Reviewing a two-helix minibinder on a YegP family protein

The surface that the binder covers is mostly apolar: an alanine-rich helix near the end of the target chain, the proline- and leucine-bearing loop that follows it, and a few polar or charged residues at the edges. The target is a YegP family protein from Bacteroidota, and the binder is a minibinder of 67 residues. The structures are computed, and so is every change in binding described here; none of it has been measured.

Target sequence: MSTNTSLKCKFEVFRSTVNNQFYFRLRAENSEPIFSSEGYIRKSDCLSGVTSVRKHATQEQYYNRLGQAANLYFTLEASNGEPLGRSEMYTTLAAREIGIASVKANAPLAPIVDLTVVNA

Starting binder sequence: SMSKEEFYKIIANIYKKQIKKAKAMLEAGKFPSEEERKWAEEYYKIFKKEYKKAKKKLKKEQKKKQQ

Folding the sequences together gives this model.
Amino acid sequence: MSTNTSLKCKFEVFRSTVNNQFYFRLRAENSEPIFSSEGYIRKSDCLSGVTSVRKHATQEQYYNRLGQAANLYFTLEASNGEPLGRSEMYTTLAAREIGIASVKANAPLAPIVDLTVVNA
Amino acid sequence: SMSKEEFYKIIANIYKKQIKKAKAMLEAGKFPSEEERKWAEEYYKIFKKEYKKAKKKLKKEQKKKQQ
């Protein structure tokens, strides 16, 4: 019997109903959103942002560790300094490092799931 | 608090899973483009390197507990 526990790591691309901008987020295998973009006016730019995350994610120098006490997070920046996104919040330094490793390992191969919806 | 041994076990497992995924993708050879195939090959090498580093640190921590 095949178990269907396979929520796989994936980028989700979606359009906000609040500001109509496009966003992406990286979901871990447990469906938790571990990395989220800023808004993009054009969907094509959002998709390019996903590609940029994939290319930069394996390289330690592009991560910035931020926050203090039990409110820790990280960001990823492209080589030109453009922000690509930020992580969820972590309560410990170890958890943030595990989060960084998770993005490093999962982002390069995660498929894109396009959730954009056209409403009339 | 998490021990260093537990930490490196988690890190190694993260990369081990991605090595298996990358290896399966490369063996299947079903890439949308040659560029994406080259990315997968490069990522596979990176994941193997990271896995080896995590395993080395894990073994070091395990030896400390045996002292």

The binder is two helices joined by a short loop. In the starting model, helix 1 lies along the target helix: F7, I10 and I11 cover I98, with F7 also reaching A94 and E97, while I14 sits on A101 and Y15 on A105. On the same helix, K17 forms a salt bridge with target E29, and Q18 contacts A105 and N106. Helix 2 brings W39 to K55, I46 to T58, and Y43 and F47 to the P108–L109 loop. Each mutant below is compared with the running best, which at first is this starting design.

The first mutant combines Y to W at position 15 with K to A at position 49. Y15, on helix 1, rests on target A105; K49, on helix 2, has no steady contact with the target. Here's what the pair does to this binder: it raises predicted affinity, and the mutant becomes the running best. W15 now covers K104 as well as A105, while A49 still touches nothing. The larger aromatic surface is a plausible reason, though the two replacements are not separated. W39 also gains contacts with R54 and P108, and K21 and Y43 lose theirs with L109.

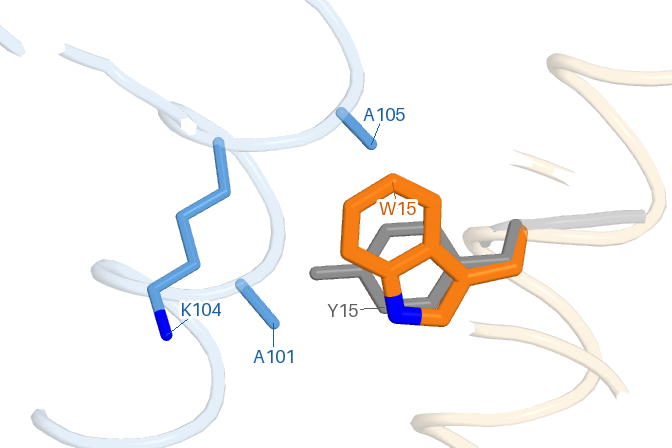
Y to W at position 15, old side chain gray and new one orange, with target residues A101, K104 and A105 in blue. Only one of the repeated predictions is pictured each time, with dashes for its possible hydrogen bonds; only those that persist from model to model count as bonds in the text.

The next mutant carries M to F at position 2 and K to L at position 21. M2, in the loop before helix 1, covers target I98; K21, on helix 1, pairs with the acidic E29. With both in place, the binder appears to underperform the running best in the computed ranking, so neither is kept. F2 reaches A94 as well as I98, but L21 only grazes L109. An uncharged leucine cannot keep the salt bridge, which may account for the loss.

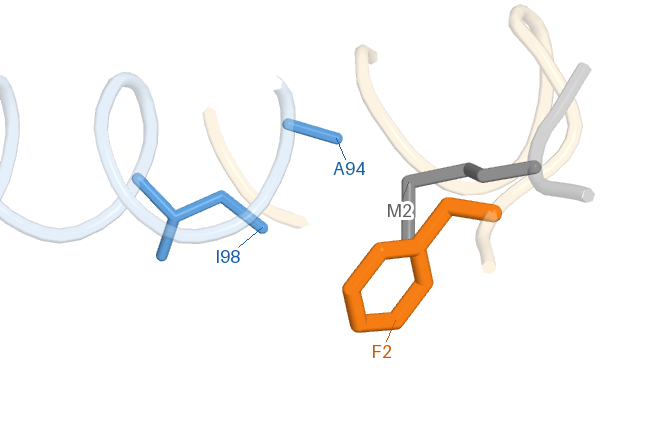
M to F at position 2, with target residues A94 and I98.

K to R at position 9 and A to V at position 40 come next. K9, on helix 1, has no steady target contact, and A40, on helix 2, makes only slight contact with L109. Predicted binding verdict, both replacements in the binder: improved, and both are carried forward. R9 remains without a contact, whereas V40 now sits firmly against L109. The likely reason is the extra apolar surface of valine against an apolar leucine.

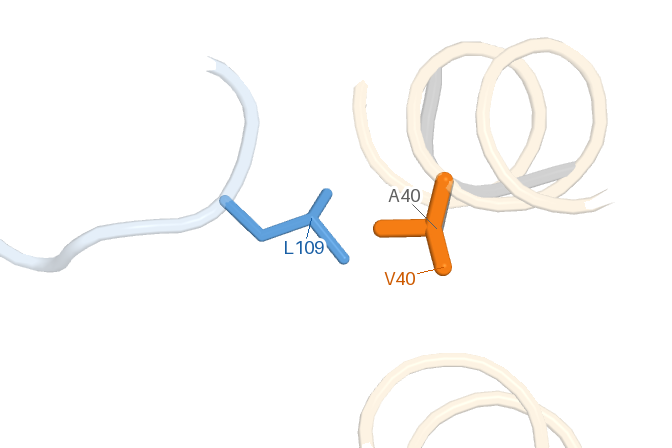
A to V at position 40, with target residue L109.

Two helix 1 residues change in the following mutant: I to V at position 11 and M to I at position 25. I11 covers target I98, and M25 lightly touches L109. If the two are introduced, the predicted verdict for binding is impairment, and the running best stands. V11 contacts A101 instead of I98, and I25 touches L109 as lightly as before. F7 loses A94, and the salt bridge to E29 passes from K17 to K21. The smaller valine probably covers I98 less well.

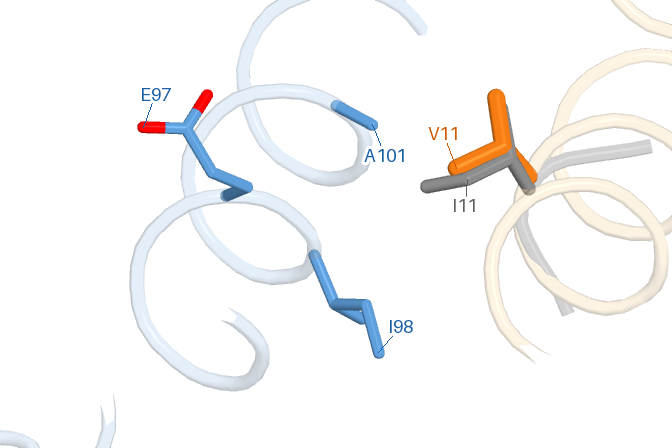
I to V at position 11, with target residues E97, I98 and A101.

Now consider I to V at position 14 with F to K at position 47. I14 sits on target A101 from helix 1, and F47 covers P108 and L109 from helix 2. Introduced into the binder, the pair gives a predicted affinity that is badly compromised, and it is dropped. The model no longer places the binder dependably, so there are no new contacts to read. A charged lysine facing an apolar loop is the likelier problem, but the pair does not prove it.

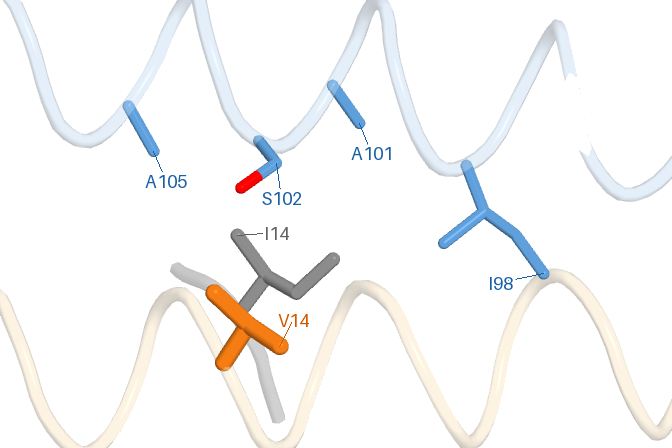
I to V at position 14, laid onto the earlier design's pose, with target residues I98, A101, S102 and A105.

Position 11 returns with I to F, alongside M to R at position 25. I11 still covers I98 in the running best, and M25 still brushes L109. If the binder undergoes both replacements, its complex with the target is expected to form far less readily, and neither is carried forward. The binding position again becomes uncertain. The larger phenylalanine may not fit where isoleucine does, and arginine puts a charge near apolar L109; which matters more is unresolved.

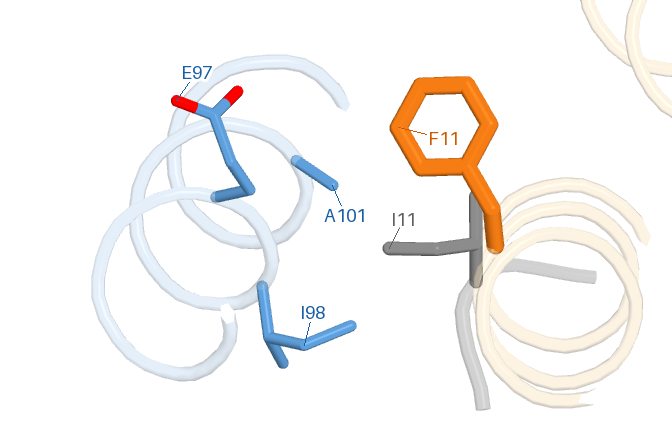
I to F at position 11, with target residues E97, I98 and A101.

The next pair is K to R at position 17 and K to E at position 21, both on helix 1. K17 holds the salt bridge with target E29, while K21 lies lightly against C9, L109, A110 and P111. Here's what the pair does to this binder: it keeps predicted affinity about unchanged, and the running best stays in place. R17 preserves the salt bridge, and E21 has only a slight contact with target K8. Arginine keeps the positive charge that E29 can pair with, which fits the steady result.

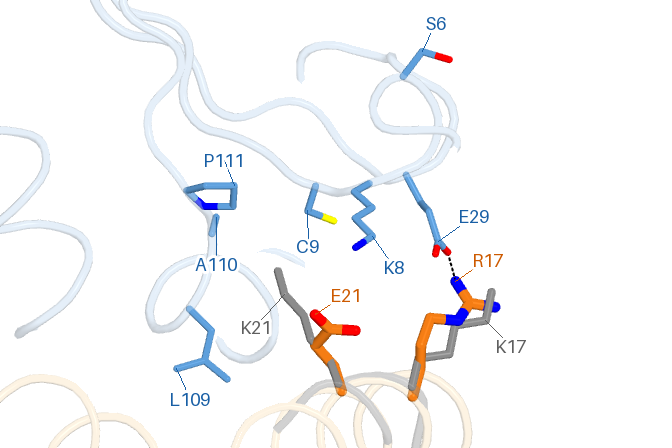
K to R at position 17 and K to E at position 21, with target residues S6, K8, C9, E29, L109, A110 and P111.

K to L at position 17 is then paired with Y to E at position 43. K17 makes the salt bridge with E29; Y43, on helix 2, hydrogen-bonds to the backbone of R54 and covers T58 and P108. With both in place, the binder appears to fall far short of the running best by prediction, and both are rejected. L17 only skims E29, and E43 keeps P108 alone, though W39 gains a contact there. One replacement removes a useful charge and the other sets a charge against apolar proline, so the blame may be shared.

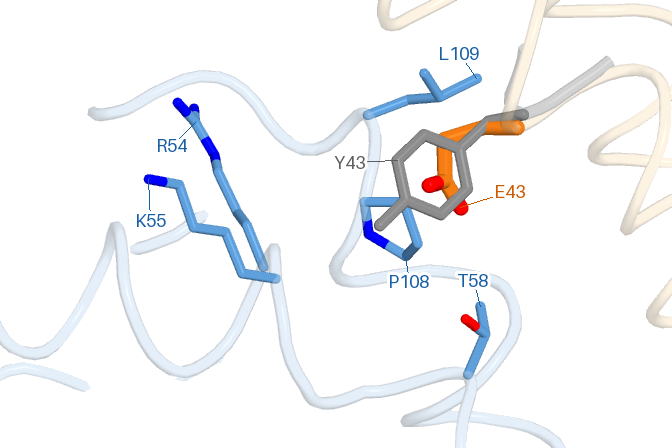
Y to E at position 43, with target residues R54, K55, T58, P108 and L109.

The following mutant has M to K at position 25 and F to M at position 47. M25 lightly touches L109, and F47 covers both P108 and L109. Predicted binding verdict, both replacements in the binder: much worsened, and the running best is retained. K25 touches L109 no more than before, and M47 keeps L109 but loses P108. Nearby, K21 pairs with E29, and Y43 shifts its hydrogen bond from the backbone of R54 to that of K104. Losing the aromatic ring at position 47 is one possible cause; the added charge at position 25 is another.

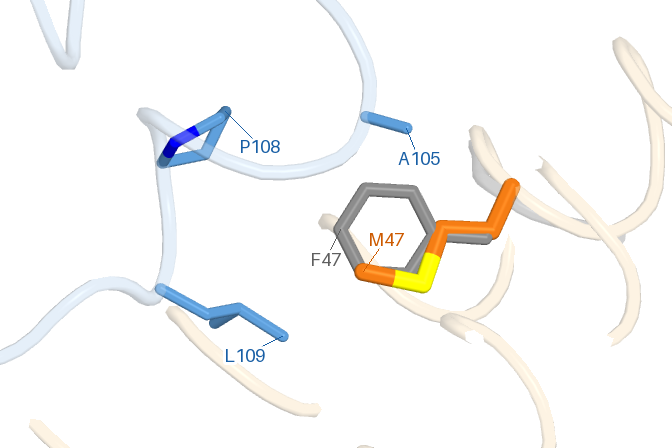
F to M at position 47, with target residues A105, P108 and L109.

F to K at position 47 appears again, this time with A to G at position 24. F47 still covers P108 and L109, while A24, on helix 1, has no steady target contact. If the two are introduced, the predicted verdict for binding is severe impairment, and neither is kept. No dependable placement of the binder remains. Lysine's charge is poorly suited to this apolar spot, although glycine, which tends to loosen helices, could contribute.

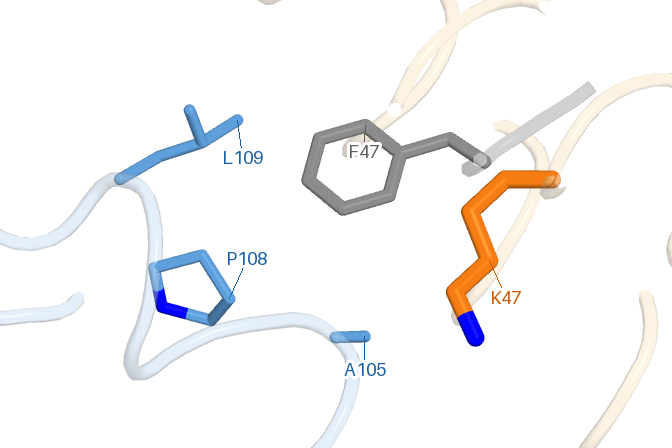
F to K at position 47, with target residues A105, P108 and L109.

Both helices change in the mutant with F to W at position 7 and W to E at position 39. F7 covers target A94, E97 and I98; W39 lies on R54 and K55 and hydrogen-bonds to the backbone of P108. Introduced into the binder, the pair gives a predicted affinity that is heavily compromised, and it goes no further. W7 keeps E97 and I98 but loses A94, and E39 has no steady contact at all. The loss of tryptophan's broad surface at position 39 is the more visible change, though the pair leaves the cause open.

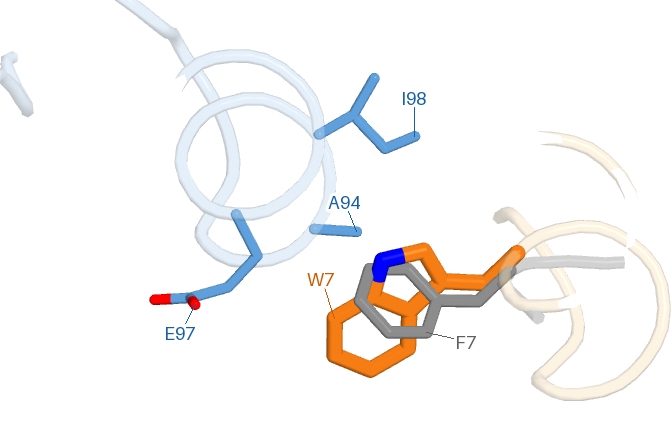
F to W at position 7, with target residues A94, E97 and I98.

I to F at position 14 comes with Y to W at position 43. I14 rests on A101; Y43 hydrogen-bonds to the backbone of R54 and covers T58 and P108. If the binder undergoes both, its complex with the target is predicted to form much less readily, so the running best is unchanged. The binder's placement is no longer trustworthy. Both replacements add aromatic bulk, which may crowd the interface, but without a reliable model this stays a guess.

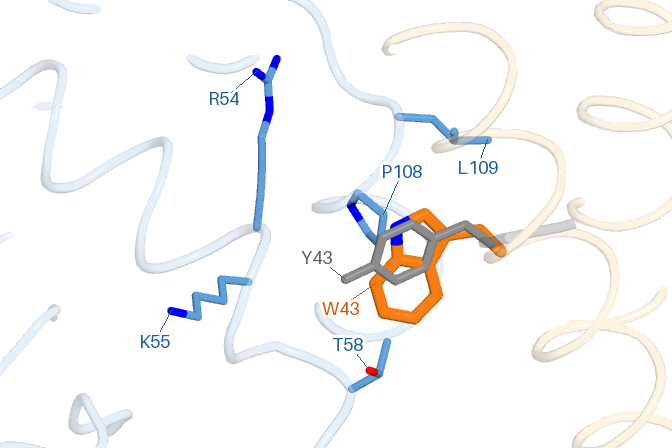
Y to W at position 43, with target residues R54, K55, T58, P108 and L109.

Next come Q to A at position 18 and Y to M at position 43. Q18, on helix 1, contacts A105 and hydrogen-bonds to N106, while Y43 holds the backbone of R54 and covers T58 and P108. Here's what the pair does to this binder: it raises predicted affinity, and both replacements enter the running best. A18 keeps only A105, and M43 trades R54 and T58 for P108 and L109. M25 now settles on L109, W39 on P108 and F47 on A105. Flexible, apolar methionine suits this apolar loop, which may outweigh the lost hydrogen bonds.

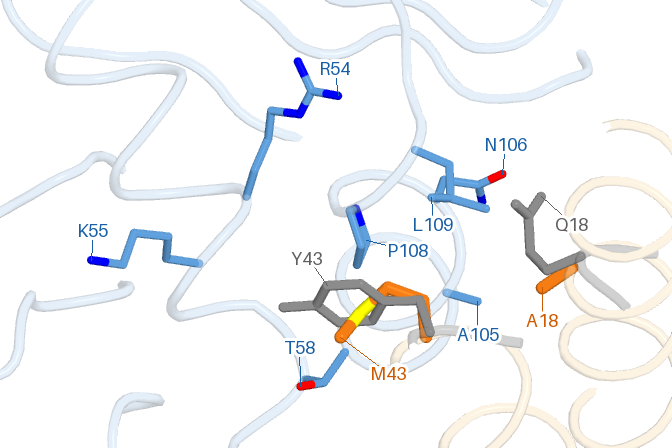
Q to A at position 18 and Y to M at position 43, with target residues R54, K55, T58, A105, N106, P108 and L109.

F to T at position 7 is joined by V to Y at position 40. F7 covers A94, E97 and I98, and V40 sits on L109. With both in place, the binder appears roughly to match the running best by prediction, which therefore stays. T7 keeps only I98, and Y40 remains on L109. I11 gains A101, I14 gains S102 and K21 hydrogen-bonds to N106, while K21 and M25 lose L109. Gains and losses may offset each other, but the contacts do not settle it.

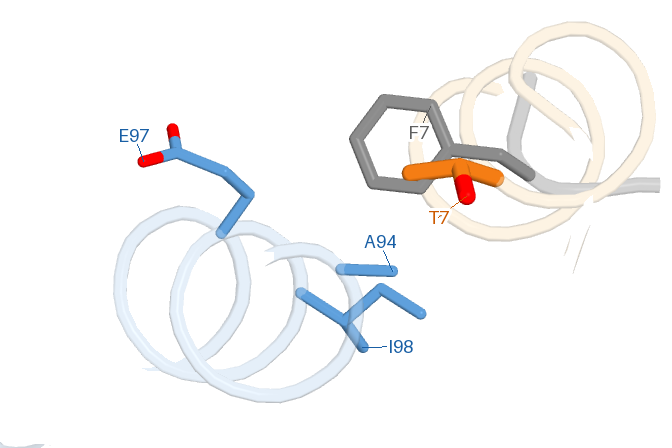
F to T at position 7, with target residues A94, E97 and I98.

The mutant after that has W to Y at position 15, restoring the starting residue, and A to N at position 18. W15 covers K104 and A105; A18 touches A105. Predicted binding verdict, both replacements in the binder: about steady, and neither is adopted. Y15 gives up K104, while N18 keeps A105 and adds contact and a hydrogen bond with N106. The new polar contact may compensate for the smaller aromatic, although M25 also loses L109.

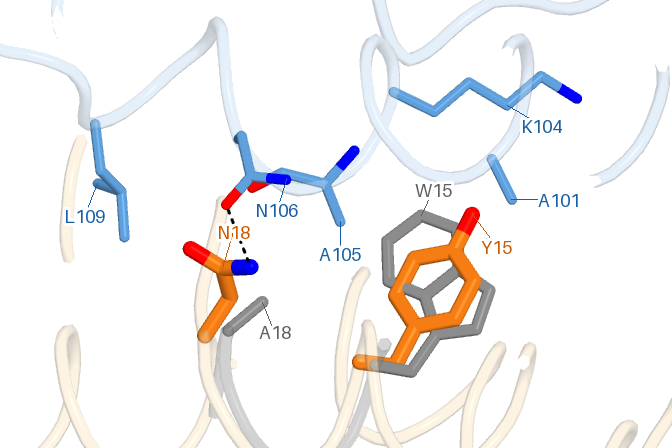
W to Y at position 15 and A to N at position 18, with target residues A101, K104, A105, N106 and L109.

I to L at position 11 and F to L at position 47 follow. I11 covers I98, and F47 spans A105, P108 and L109. If the two are introduced, the predicted verdict for binding is impairment, and the running best holds. L11 still covers I98, but L47 keeps only A105; W15 gains A101. Leucine is apolar yet smaller than phenylalanine, which fits the lost contact with the loop.

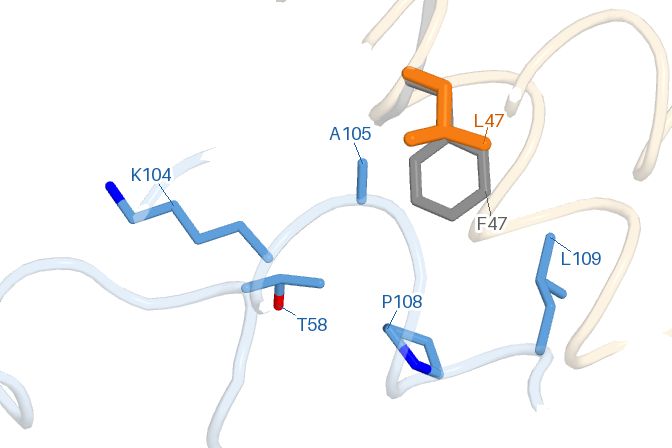
F to L at position 47, with target residues T58, K104, A105, P108 and L109.

P to A at position 32 and K to A at position 65 lie away from the interface, the first in the loop between the helices and the second near the end of helix 2. Neither old residue has a steady target contact. Introduced into the binder, the pair gives a predicted affinity that is largely conserved, so the running best does not change. The new alanines touch nothing either, which fits the small effect.

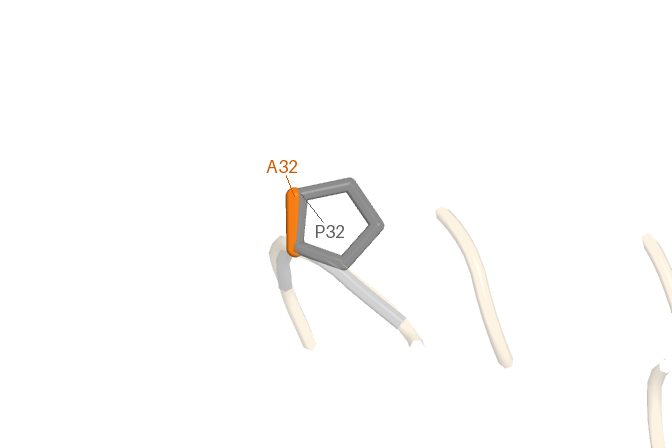
P to A at position 32, with no target residue close enough to be drawn.

K to E at position 45 and K to I at position 63 are both on helix 2, and neither lysine has a steady contact with the target. If the binder undergoes both, its complex with the target is predicted to form about as readily, and the running best remains. E45 and I63 make no steady contact, so even a reversed charge has little to act on here.

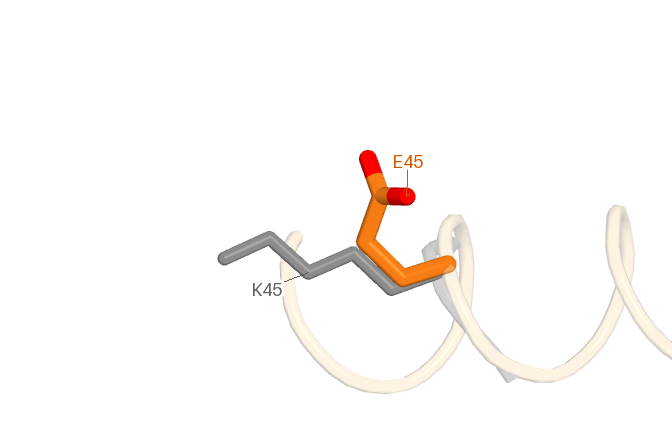
K to E at position 45, with no target residue close enough to be drawn.

The last mutant pairs A to L at position 18 with W to T at position 39. A18 touches A105 from helix 1; W39 covers R54, K55 and P108 from helix 2 and hydrogen-bonds to the backbone of P108. Here's what the pair does to this binder: it lowers predicted affinity sharply, and neither replacement is kept. The binder loses its dependable placement. Small threonine cannot supply tryptophan's aromatic surface, though the bulkier leucine at position 18 may also do harm.

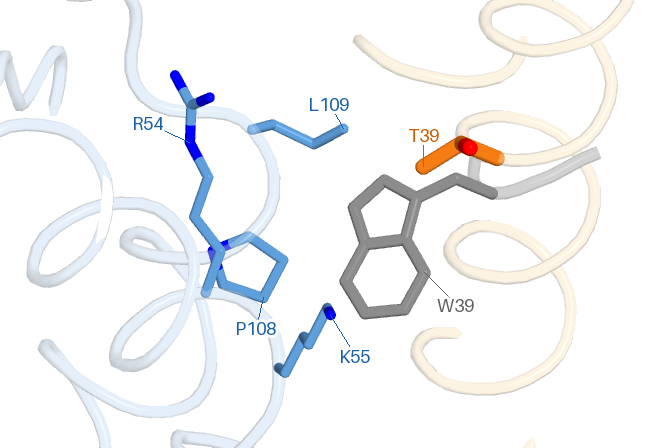
W to T at position 39, with target residues R54, K55, P108 and L109.

The overall best is therefore the mutant with A18 and M43, which also carries W15, A49, R9 and V40 from the earlier gains. It is predicted to bind far better than the starting design, and its modelled interface is confident.

Final binder sequence: SMSKEEFYRIIANIWKKAIKKAKAMLEAGKFPSEEERKWVEEMYKIFKAEYKKAKKKLKKEQKKKQQ

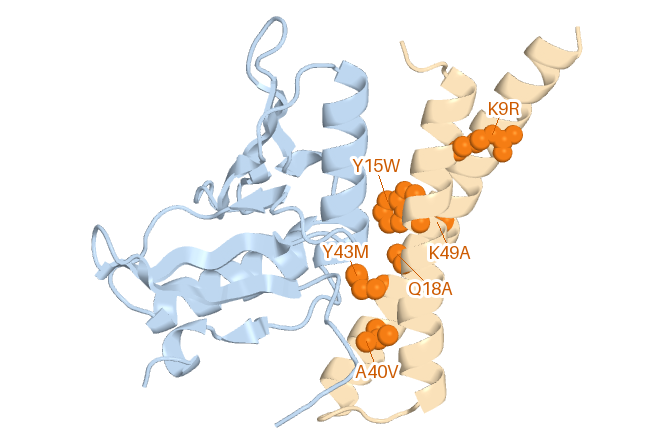
The whole final complex, target pale blue and binder pale orange, with the side chains that differ from the start shown as orange spheres.

What the predictions favor for this target is a continuous apolar face with a positive charge at its edge. On helix 1, isoleucine at position 11 over I98 and at position 14 over A101 is the safest choice, since every replacement tried there falls in a losing pair. An aromatic at position 15 suits A105, with W reaching K104 too, and position 18 accepts small A or N. Position 17 favors K or R, facing E29. Position 7 is less settled: F makes the broadest contact, but T is tolerated alongside Y40.

On helix 2, W39 and F47 look most important: every replacement at either position belongs to a mutant that loses, usually badly, and K at position 47 does so with two different partners. Position 40 favors V against L109, and position 43 favors flexible M, where E and W both sit in poor pairs. M is also the safer choice at position 25, where I, R and K all appear in losing mutants. The thing to avoid is charge against the P108–L109 loop, or trimming the large aromatics that cover it. Positions 32, 45, 63 and 65, away from the target, matter little in these predictions. Because nearly all of these replacements were tested in pairs, testing them singly is the natural next step.